# Nanobody side chains against a Death on curing protein

The target is the Death on curing protein from Pirellulales.

Target sequence: MSLRHRLSSLAEQDVAQIVEYLAKANLDAALAFIDQLSERFRLLEAYPESGERYSDPQRGLRRTSLDNYVVIYQTLDDAILIVRVVHGARDLHELL

Starting nanobody, numbered sequentially along the chain: QVQLQESGGGLVQAGGSLRLSCAASGSLLRFYDIGWYRQAPGKEREFVAGITYRGSTTYADSVKGRFTISRDNDTVYLQMNSLKPEDTAVYYCAALISASSFESSSPSYWGQGTQVTVSS

Here is the predicted structure of the unmutated complex.
Amino acid sequence: MSLRHRLSSLAEQDVAQIVEYLAKANLDAALAFIDQLSERFRLLEAYPESGERYSDPQRGLRRTSLDNYVVIYQTLDDAILIVRVVHGARDLHELL
Amino acid sequence: QVQLQESGGGLVQAGGSLRLSCAASGSLLRFYDIGWYRQAPGKEREFVAGITYRGSTTYADSVKGRFTISRDNDTVYLQMNSLKPEDTAVYYCAALISASSFESSSPSYWGQGTQVTVSS
Repeated sequence: MSLRHRLSSLAEQDVAQIVEYLAKANLDAALAFIDQLSERFRLLEAYPESGERYSDPQRGLRRTSLDNYVVIYQTLDDAILIVRVVHGARDLHELL
Repeated sequence: QVQLQESGGGLVQAGGSLRLSCAASGSLLRFYDIGWYRQAPGKEREFVAGITYRGSTTYADSVKGRFTISRDNDTVYLQMNSLKPEDTAVYYCAALISASSFESSSPSYWGQGTQVTVSS
């Protein structure tokens, strides 16, 4: 409970696009995604090192899977920064 | 894309009431936490009231008991009673995804703002 999460601008846009996509096909799917995402963010606040380390020059990045999506995050001194939320088939190196 | 539009601002005497509305295009507001924020001249923007996508509400201490936030489909309302001159500000609604805290969050989308002026 010591850390709070924050979304980067890109992560906010990522989530909005996913919600829009899901809602067009299935309202319940969009609601479930938001619920699952919120639960995952709370888990990261409690267990910041639970995600797999992501080796790159942006030091401290980690990733965790949520269904077909990957949450990329970074632990800051006072927060968990959600950097991106992307479909798992994408090349993460190109996104970062 | 979520486009937010505030309405209902205006000039009112101290002790009076106003009802602000925040509406969105495209039926997506249902999935967002919605916050009202205000900014008076020369001051930092501050949180006023928020409502989660599931309907839970939170209020700044300065407005508790006087303001009520509610939502209906794709519209969020802020009922402001017992208005005081210090409530004078531009009021903004904003949409957030999975807010950890309305006060510490960085909202994804902002409205253009509506002026509320409370005369003594």

All structures and outcomes here come from computation, so "better" and "worse" describe predictions and never a measured affinity.

## CDR1 and CDR3 on the nonpolar surface

Following p.Phe31Tyr and p.Tyr109Phe, the binder is predicted to bind less tightly than the starting design, our first reference. In that reference, Phe31 of CDR1 lies against target Val19, Ala23, Leu27, Ala30 and Leu31, while Tyr109 of CDR3 rests on target Ala16. The mutant cannot be placed reliably, so its contacts are unknown. Burying a hydroxyl in such a greasy patch could be costly, but either change may be responsible.

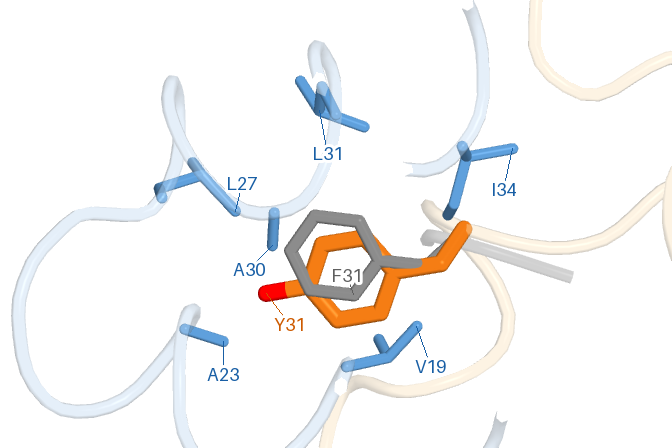
Binder p.Phe31Tyr near target Val19, Ala23, Leu27, Ala30 and Leu31, with the old side chain gray, the new one orange and target residues blue. The close-ups each come from a single predicted structure, whose polar contacts are dashed; the description keeps to bonds found in a majority of the models.

The binder next takes p.Leu28Ile and p.Ile97Ser, and the predicted outcome is a steep decline. Leu28 in CDR1 normally leans on target Glu20, and Ile97 in CDR3 on target Val15. Again no dependable complex emerges. Trading a hydrophobic side chain for a small polar one at 97 looks like the harsher change, though the pair is not separated.

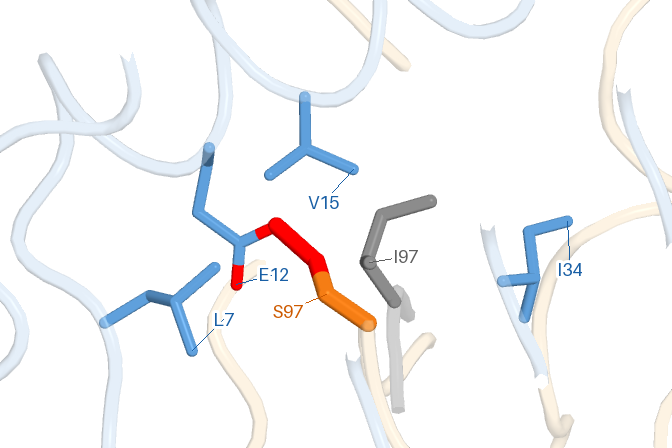
Binder p.Ile97Ser with target Leu7, Glu12, Val15 and Ile34.

## Around target Asp35 and Glu12

The pair p.Tyr53Arg and p.Leu96Ile is worth a look, because it improves predicted binding. In CDR2, Tyr53 touches target Ile34 and hydrogen-bonds to Asp35. Arginine keeps the Ile34 contact and forms a salt bridge to Asp35, which binder Arg54 already engages in the starting design. Ile96 only grazes target Glu12, where leucine had no stable contact. Binder Ser98, Ser100 and Tyr109 also gain hydrogen bonds to target His5, Arg4 and Glu20, respectively. Charge pairing is a plausible reason for the gain, and both changes enter the reference.

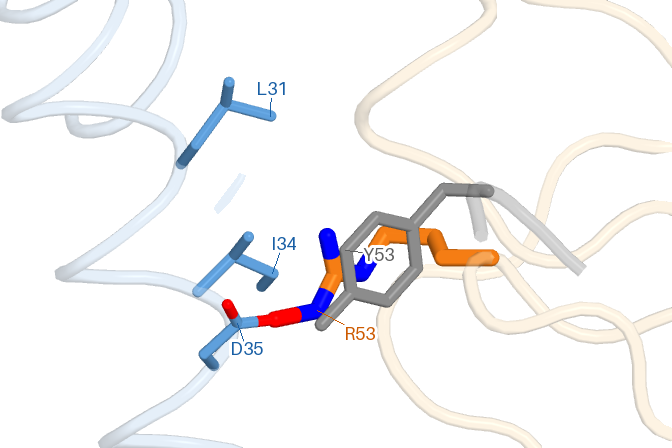
Binder p.Tyr53Arg with target Leu31, Ile34 and Asp35.

The p.Ser101Thr, p.Ser108Ala mutant is predicted to bind better. Position 101 of CDR3 just brushes target Arg4 before and after. At 108, serine's hydrogen bond to target Glu12 gives way to alanine nestling against that residue, with a backbone hydrogen bond to target Gln13. The smaller side chain may let the loop settle closer to the helix. This mutant becomes the reference.

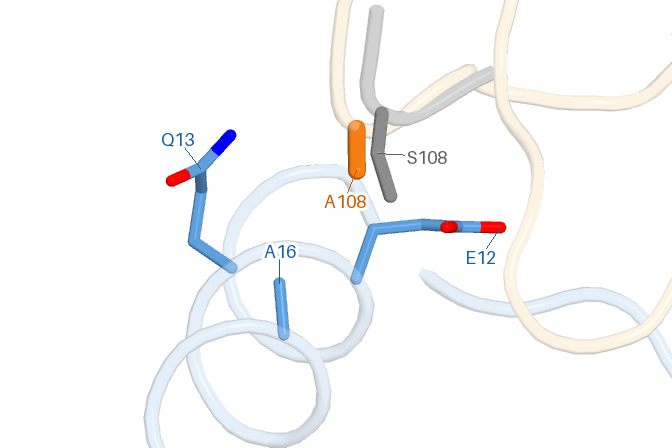
Binder p.Ser108Ala with target Glu12, Gln13 and Ala16.

In the p.Arg53Tyr, p.Ala108Ser mutant, the modelled interaction is weakened. The restored Tyr53 has no lasting contact with target Ile34 or Asp35, and Ser108 hardly reaches Glu12. The binder moves, gaining contacts at target His5 and Phe41 while Ile97 loses target Leu7 and its backbone bond to Glu12. Since Ile96 and Thr101 are still present, Arg53, Ala108 or both evidently matter, and they stay.

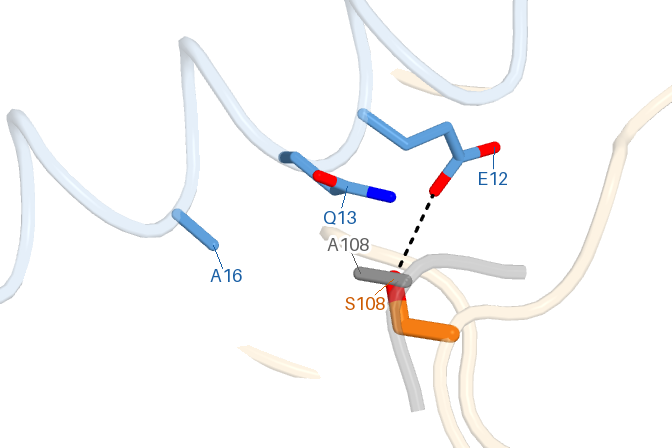
Binder p.Ala108Ser with target Glu12, Gln13 and Ala16.

## Along the helix from Glu12 to Glu20

With p.Pro107Ser and p.Tyr109Trp on the binder, predicted affinity falls sharply relative to the reference. Pro107 only skims target Glu12, whereas serine touches target Leu7 and hydrogen-bonds to its backbone. Trp109 covers target Glu12 and Ala16 but lacks tyrosine's bond to Glu20. Binder Ile97 loses its backbone bond to Glu12, and Arg30 leaves target Leu27. The new contacts do not compensate, perhaps because proline helps hold CDR3 in shape.

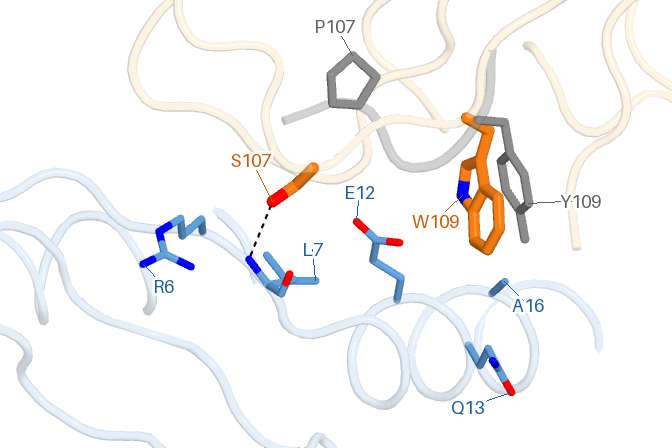
Binder p.Tyr109Trp and p.Pro107Ser near target Leu7, Glu12 and Ala16, with the old binder laid onto the new pose.

Following p.Tyr32Arg and p.Pro107Asn, the binder is expected to bind far less tightly. Tyr32 of CDR1 sits on target Ala16, but arginine forms a salt bridge with Glu12 instead, and Asn107 meets target Arg4. The binder is displaced, and Ile97 again loses target Leu7 and the Glu12 backbone bond. A new salt bridge may be a poor trade when the rest of the interface rearranges.

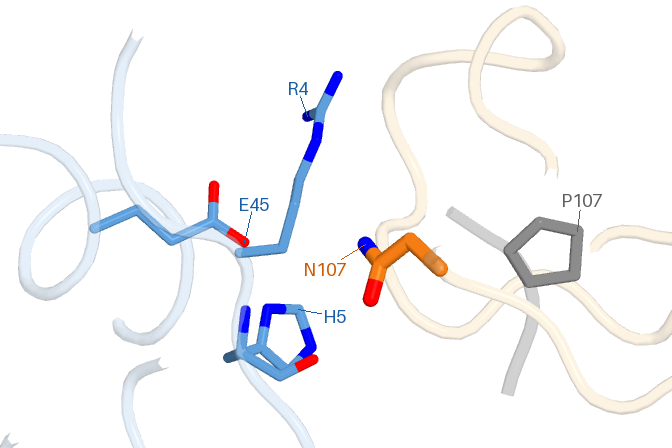
Binder p.Pro107Asn near target Arg4, His5 and Glu45, with the old binder laid onto the new pose.

For p.Arg30Tyr with p.Tyr109Phe, the computed outcome is a decline. Arg30 in CDR1 lies along target Leu27, whereas tyrosine makes only a glancing contact with Leu31. Phe109 stays on target Ala16 but has no hydroxyl for Glu20, and binder Ile97 slips off Ala16. Either change could account for the loss.

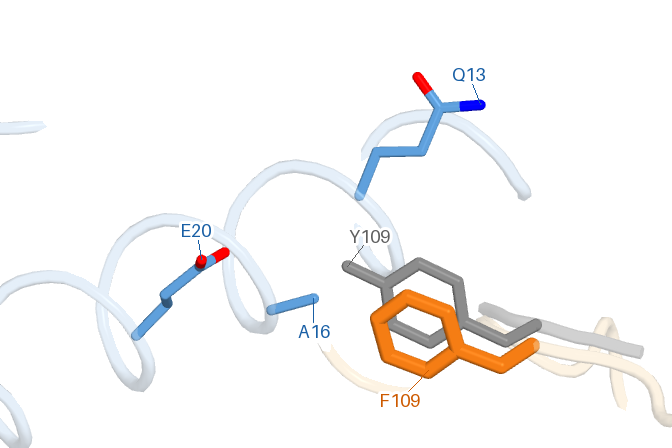
Binder p.Tyr109Phe with target Gln13, Ala16 and Glu20.

The combination of p.Ala95Val and p.Ile96Thr deserves attention because it severely impairs predicted binding. Both original residues, at the base of CDR3, are only marginally in touch with target Glu12. Val95 loses that contact, while Thr96 gains a hydrogen bond there. However, binder Ile97 no longer lies against target Glu12 and Ala16, and Ser100 loses its backbone bond to target Arg4. These positions may matter mostly for how they support the loop.

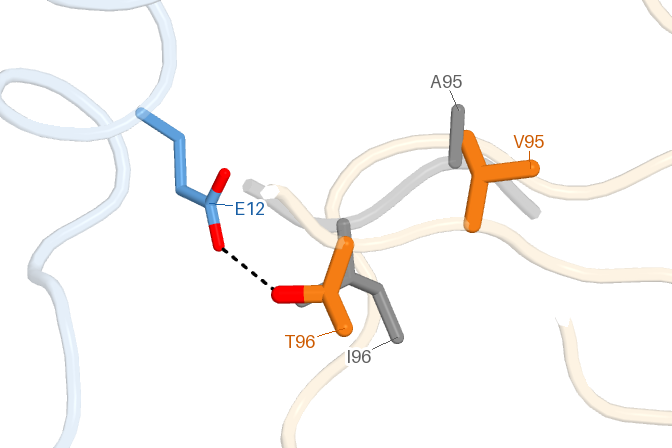
Binder p.Ile96Thr and p.Ala95Val with target Glu12.

The p.Ile96Phe, p.Ile97Val mutant binds much worse in the prediction. In the reference, Ile97 reaches target Leu7, Glu12, Val15, Ala16 and Ile34. Valine retains Val15, Ala16 and the backbone bond to Glu12 but gives up the rest, and binder Ser98 loses its backbone bond to target His5. Phe96 makes no more contact than isoleucine did. The shorter side chain, or crowding by the ring beside it, could be the cause.

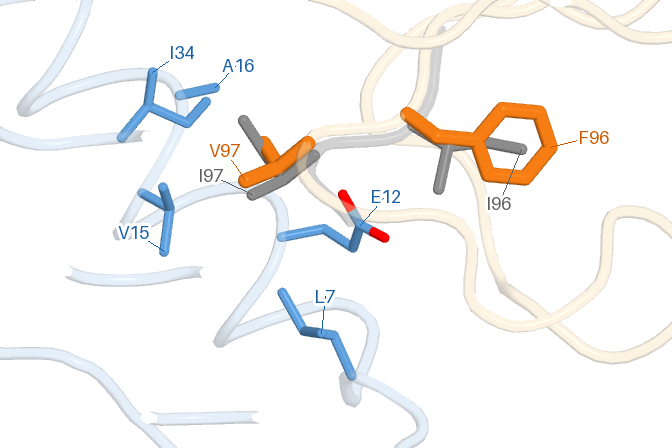
Binder p.Ile97Val and p.Ile96Phe with target Leu7, Glu12, Val15, Ala16 and Ile34.

## The His5 strand and the neighboring helices

In the p.Ser98His, p.Tyr109Pro mutant, the predicted interaction is greatly weakened. Ser98 normally hydrogen-bonds to target His5 through both backbone and side chain, and touches Phe41. Tyr109 spans target Ala16 and Glu20. The mutant has no trustworthy placement, so contacts cannot explain it. Histidine may fit poorly, or proline may distort the end of CDR3.

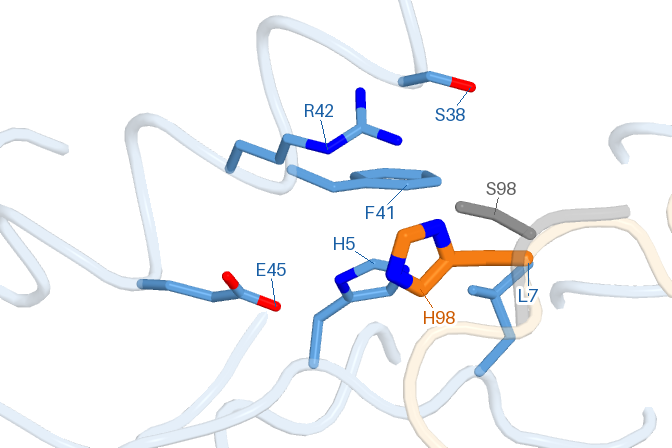
Binder p.Ser98His near target His5, Ser38, Phe41 and Arg42, with the mutant laid onto the reference pose.

With p.Phe31Ala and p.Arg53Thr, computed affinity drops far below the reference. Alanine only brushes target Val19, Leu31 and Ile34, leaving the patch under the phenyl ring largely uncovered. Threonine keeps neither the contact with target Ile34 nor the Asp35 salt bridge. A hydrophobic anchor and a charge pair disappear together, so their shares are unknown.

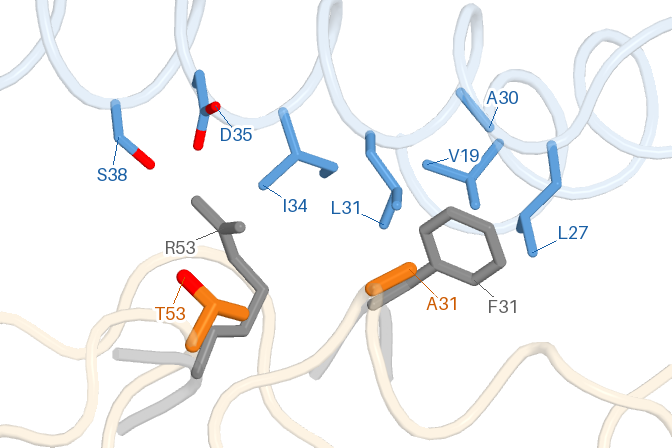
Binder p.Phe31Ala and p.Arg53Thr with target Val19, Leu27, Leu31, Ile34 and Asp35.

Following p.Tyr32Phe and p.Ser104Asp, the binder is predicted to bind about as tightly as the reference. Phe32 rests on target Ala16 just as tyrosine does, suggesting the hydroxyl is dispensable here. Asp104 in CDR3 makes fuller contact with target Arg6 than serine, but forms no salt bridge. Binder Arg30 and Ser100 lose their holds on target Leu27 and Arg4. Neither change is kept.

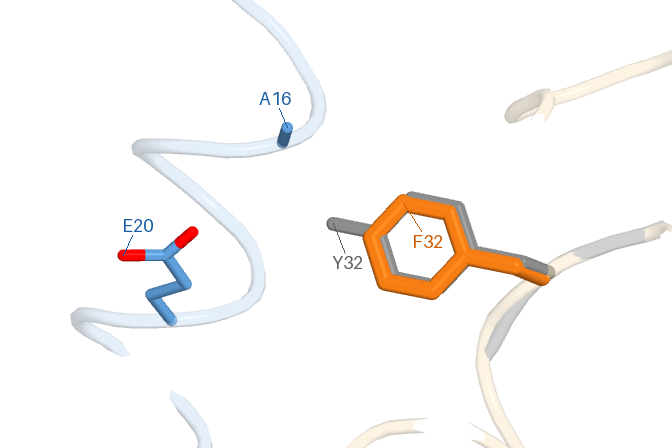
Binder p.Tyr32Phe with target Ala16 and Glu20.

When the binder takes p.Tyr32Arg and p.Ser106Gly, the predicted result is a large decline. The changes remove the ring on target Ala16 and a CDR3 serine lightly touching target Leu7, Ser8, Ser9 and Glu12. No convincing complex is found. Both mutants carrying Arg32 fare badly, which casts suspicion on it, though glycine could also loosen the loop.

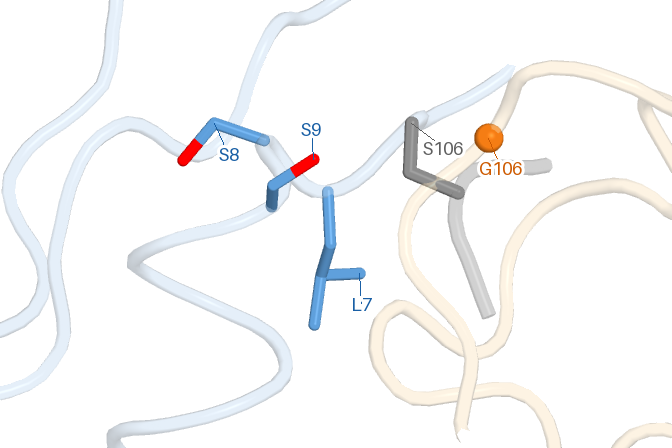
Binder p.Ser106Gly near target Leu7, Ser8 and Ser9, with the mutant laid onto the reference pose.

The pair p.Ile97Val and p.Tyr109Ser is instructive because it leaves predicted binding essentially unmoved. This time Val97 holds target Leu7, Glu12 and Val15, along with the backbone bond to Glu12. Ser109 abandons target Ala16 and Glu20 at no apparent net cost. This points toward Phe96 as the trouble in the earlier Val97 mutant, and suggests that losing Tyr109's contacts does not by itself explain the other declines. The reference is unchanged.

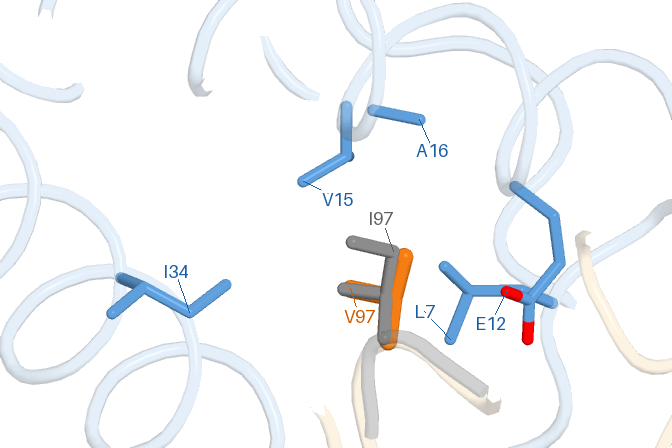
Binder p.Ile97Val with target Leu7, Glu12, Val15, Ala16 and Ile34.

The p.Ser98Leu, p.Ala108Ser mutant is modelled as binding worse. Leucine keeps the backbone bond to target His5 and spreads over Ile34, Leu37, Ser38 and Phe41, but cannot make serine's side-chain bond. Ser108 hydrogen-bonds to target Glu12 in place of alanine's backbone bond to Gln13. As in the previous return to Ser108, binder Ile97 loses target Leu7 and the Glu12 backbone bond, so leucine may not be the culprit.

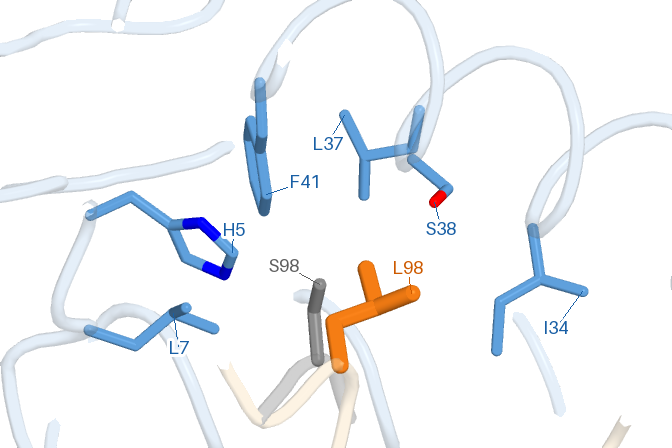
Binder p.Ser98Leu with target His5, Ile34, Leu37, Ser38 and Phe41.

In the p.Ile96Thr, p.Ile97Asp mutant, the computed interaction is much weaker, and the binder cannot be positioned with any certainty. If the loop stayed put, aspartate would face hydrophobic target Leu7, Val15 and Ile34 and the like-charged Glu12. That is unfavorable chemistry, although Thr96 also appears in an earlier large decline.

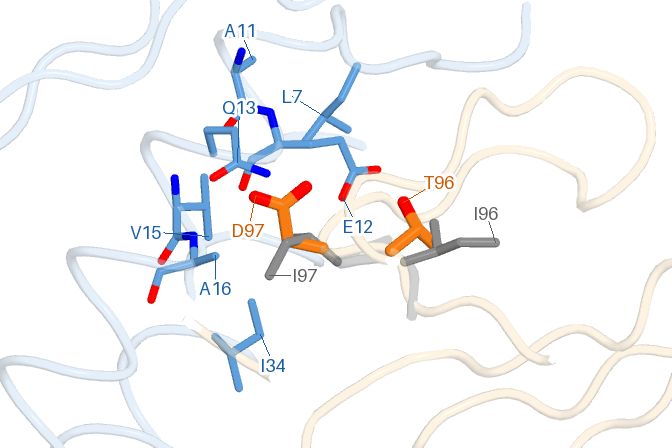
Binder p.Ile97Asp and p.Ile96Thr near target Leu7, Glu12, Val15 and Ile34, with the mutant laid onto the reference pose.

With p.Tyr32Trp and p.Ser104Pro, predicted affinity decreases steeply. Trp32 fails to keep tyrosine's contact with target Ala16, and Pro104 loses serine's faint contact with target Arg6. The binder sits differently, with Leu28 now on target Ala16 and Ile97 parted from Val15 and the Glu12 backbone bond. An oversized ring or a stiffened loop could each force that move.

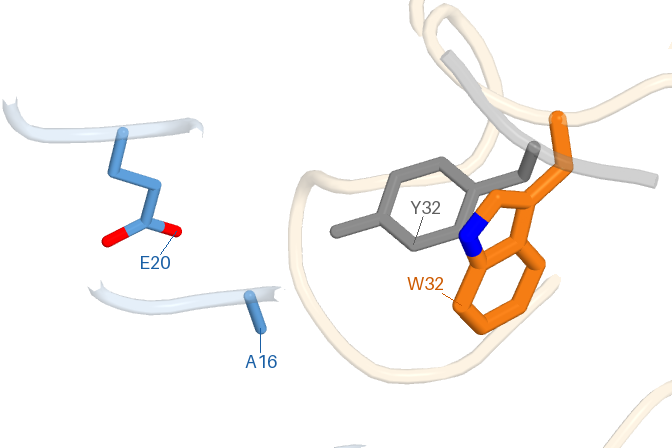
Binder p.Tyr32Trp with target Ala16 and Glu20.

Following p.Ser98Asp and p.Ser106Ile, the binder is predicted to bind more tightly. Asp98 preserves the hydrogen bonds to target His5 and the contact with Phe41, and adds a hydrogen bond to Ser38 and a salt bridge with Arg42. Ile106 settles against target Ser9, replacing serine's scattered light contacts, while binder Ala108 loses its packing against Glu12. The carboxylate appears well matched to these polar and basic neighbors, though Ile106 may share the credit. Both changes are kept.

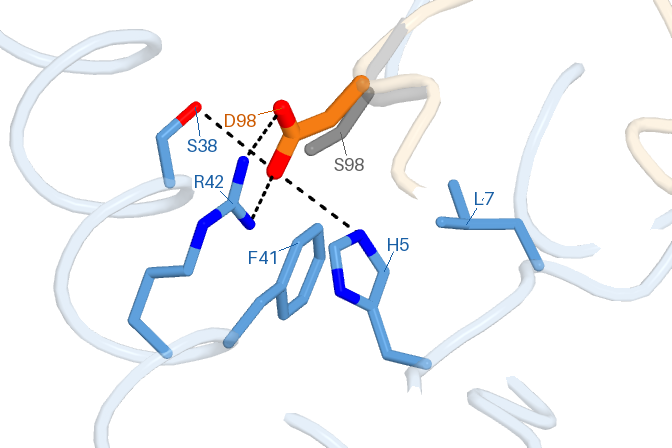
Binder p.Ser98Asp with target His5, Ser38, Phe41 and Arg42.

## What the target wants

That mutant is the best overall, with a confidently modelled interface and far better predicted binding than the start. It carries p.Tyr53Arg, p.Leu96Ile, p.Ser98Asp, p.Ser101Thr, p.Ser106Ile and p.Ser108Ala.

Final sequence: QVQLQESGGGLVQAGGSLRLSCAASGSLLRFYDIGWYRQAPGKEREFVAGITRRGSTTYADSVKGRFTISRDNDTVYLQMNSLKPEDTAVYYCAAIIDASTFESSIPAYWGQGTQVTVSS

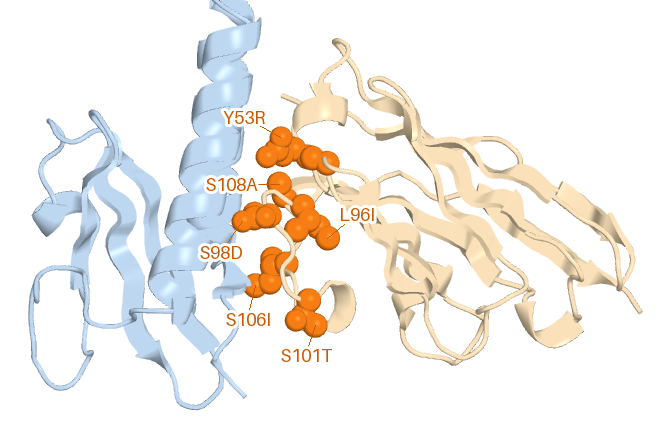
The final complex, with the target pale blue, the binder pale orange and side chains that differ from the start as orange spheres.

The predictions favor hydrophobic anchors with matched charges beside them, although paired changes leave individual contributions uncertain. Binder Phe31 covers the target patch from Val19 to Leu31. Position 97 suits isoleucine, or possibly valine, against target Leu7, Glu12 and Val15, with its backbone bonded to Glu12. Position 32 suits tyrosine or phenylalanine over target Ala16. Binder Arg53 and Arg54 pair with target Asp35, while Asp98 meets target His5, Ser38 and Arg42. Alanine at 108 allows a backbone bond to target Gln13, and isoleucine at 106 fits against Ser9. Tyr109 seems more negotiable.

The predictions disfavor mutants with polar residues at 97, tyrosine or alanine at 31, arginine or tryptophan at 32, threonine or phenylalanine at 96, or a replacement for Pro107. Above all, they argue against buying a new local contact at the cost of dislodging Ile97.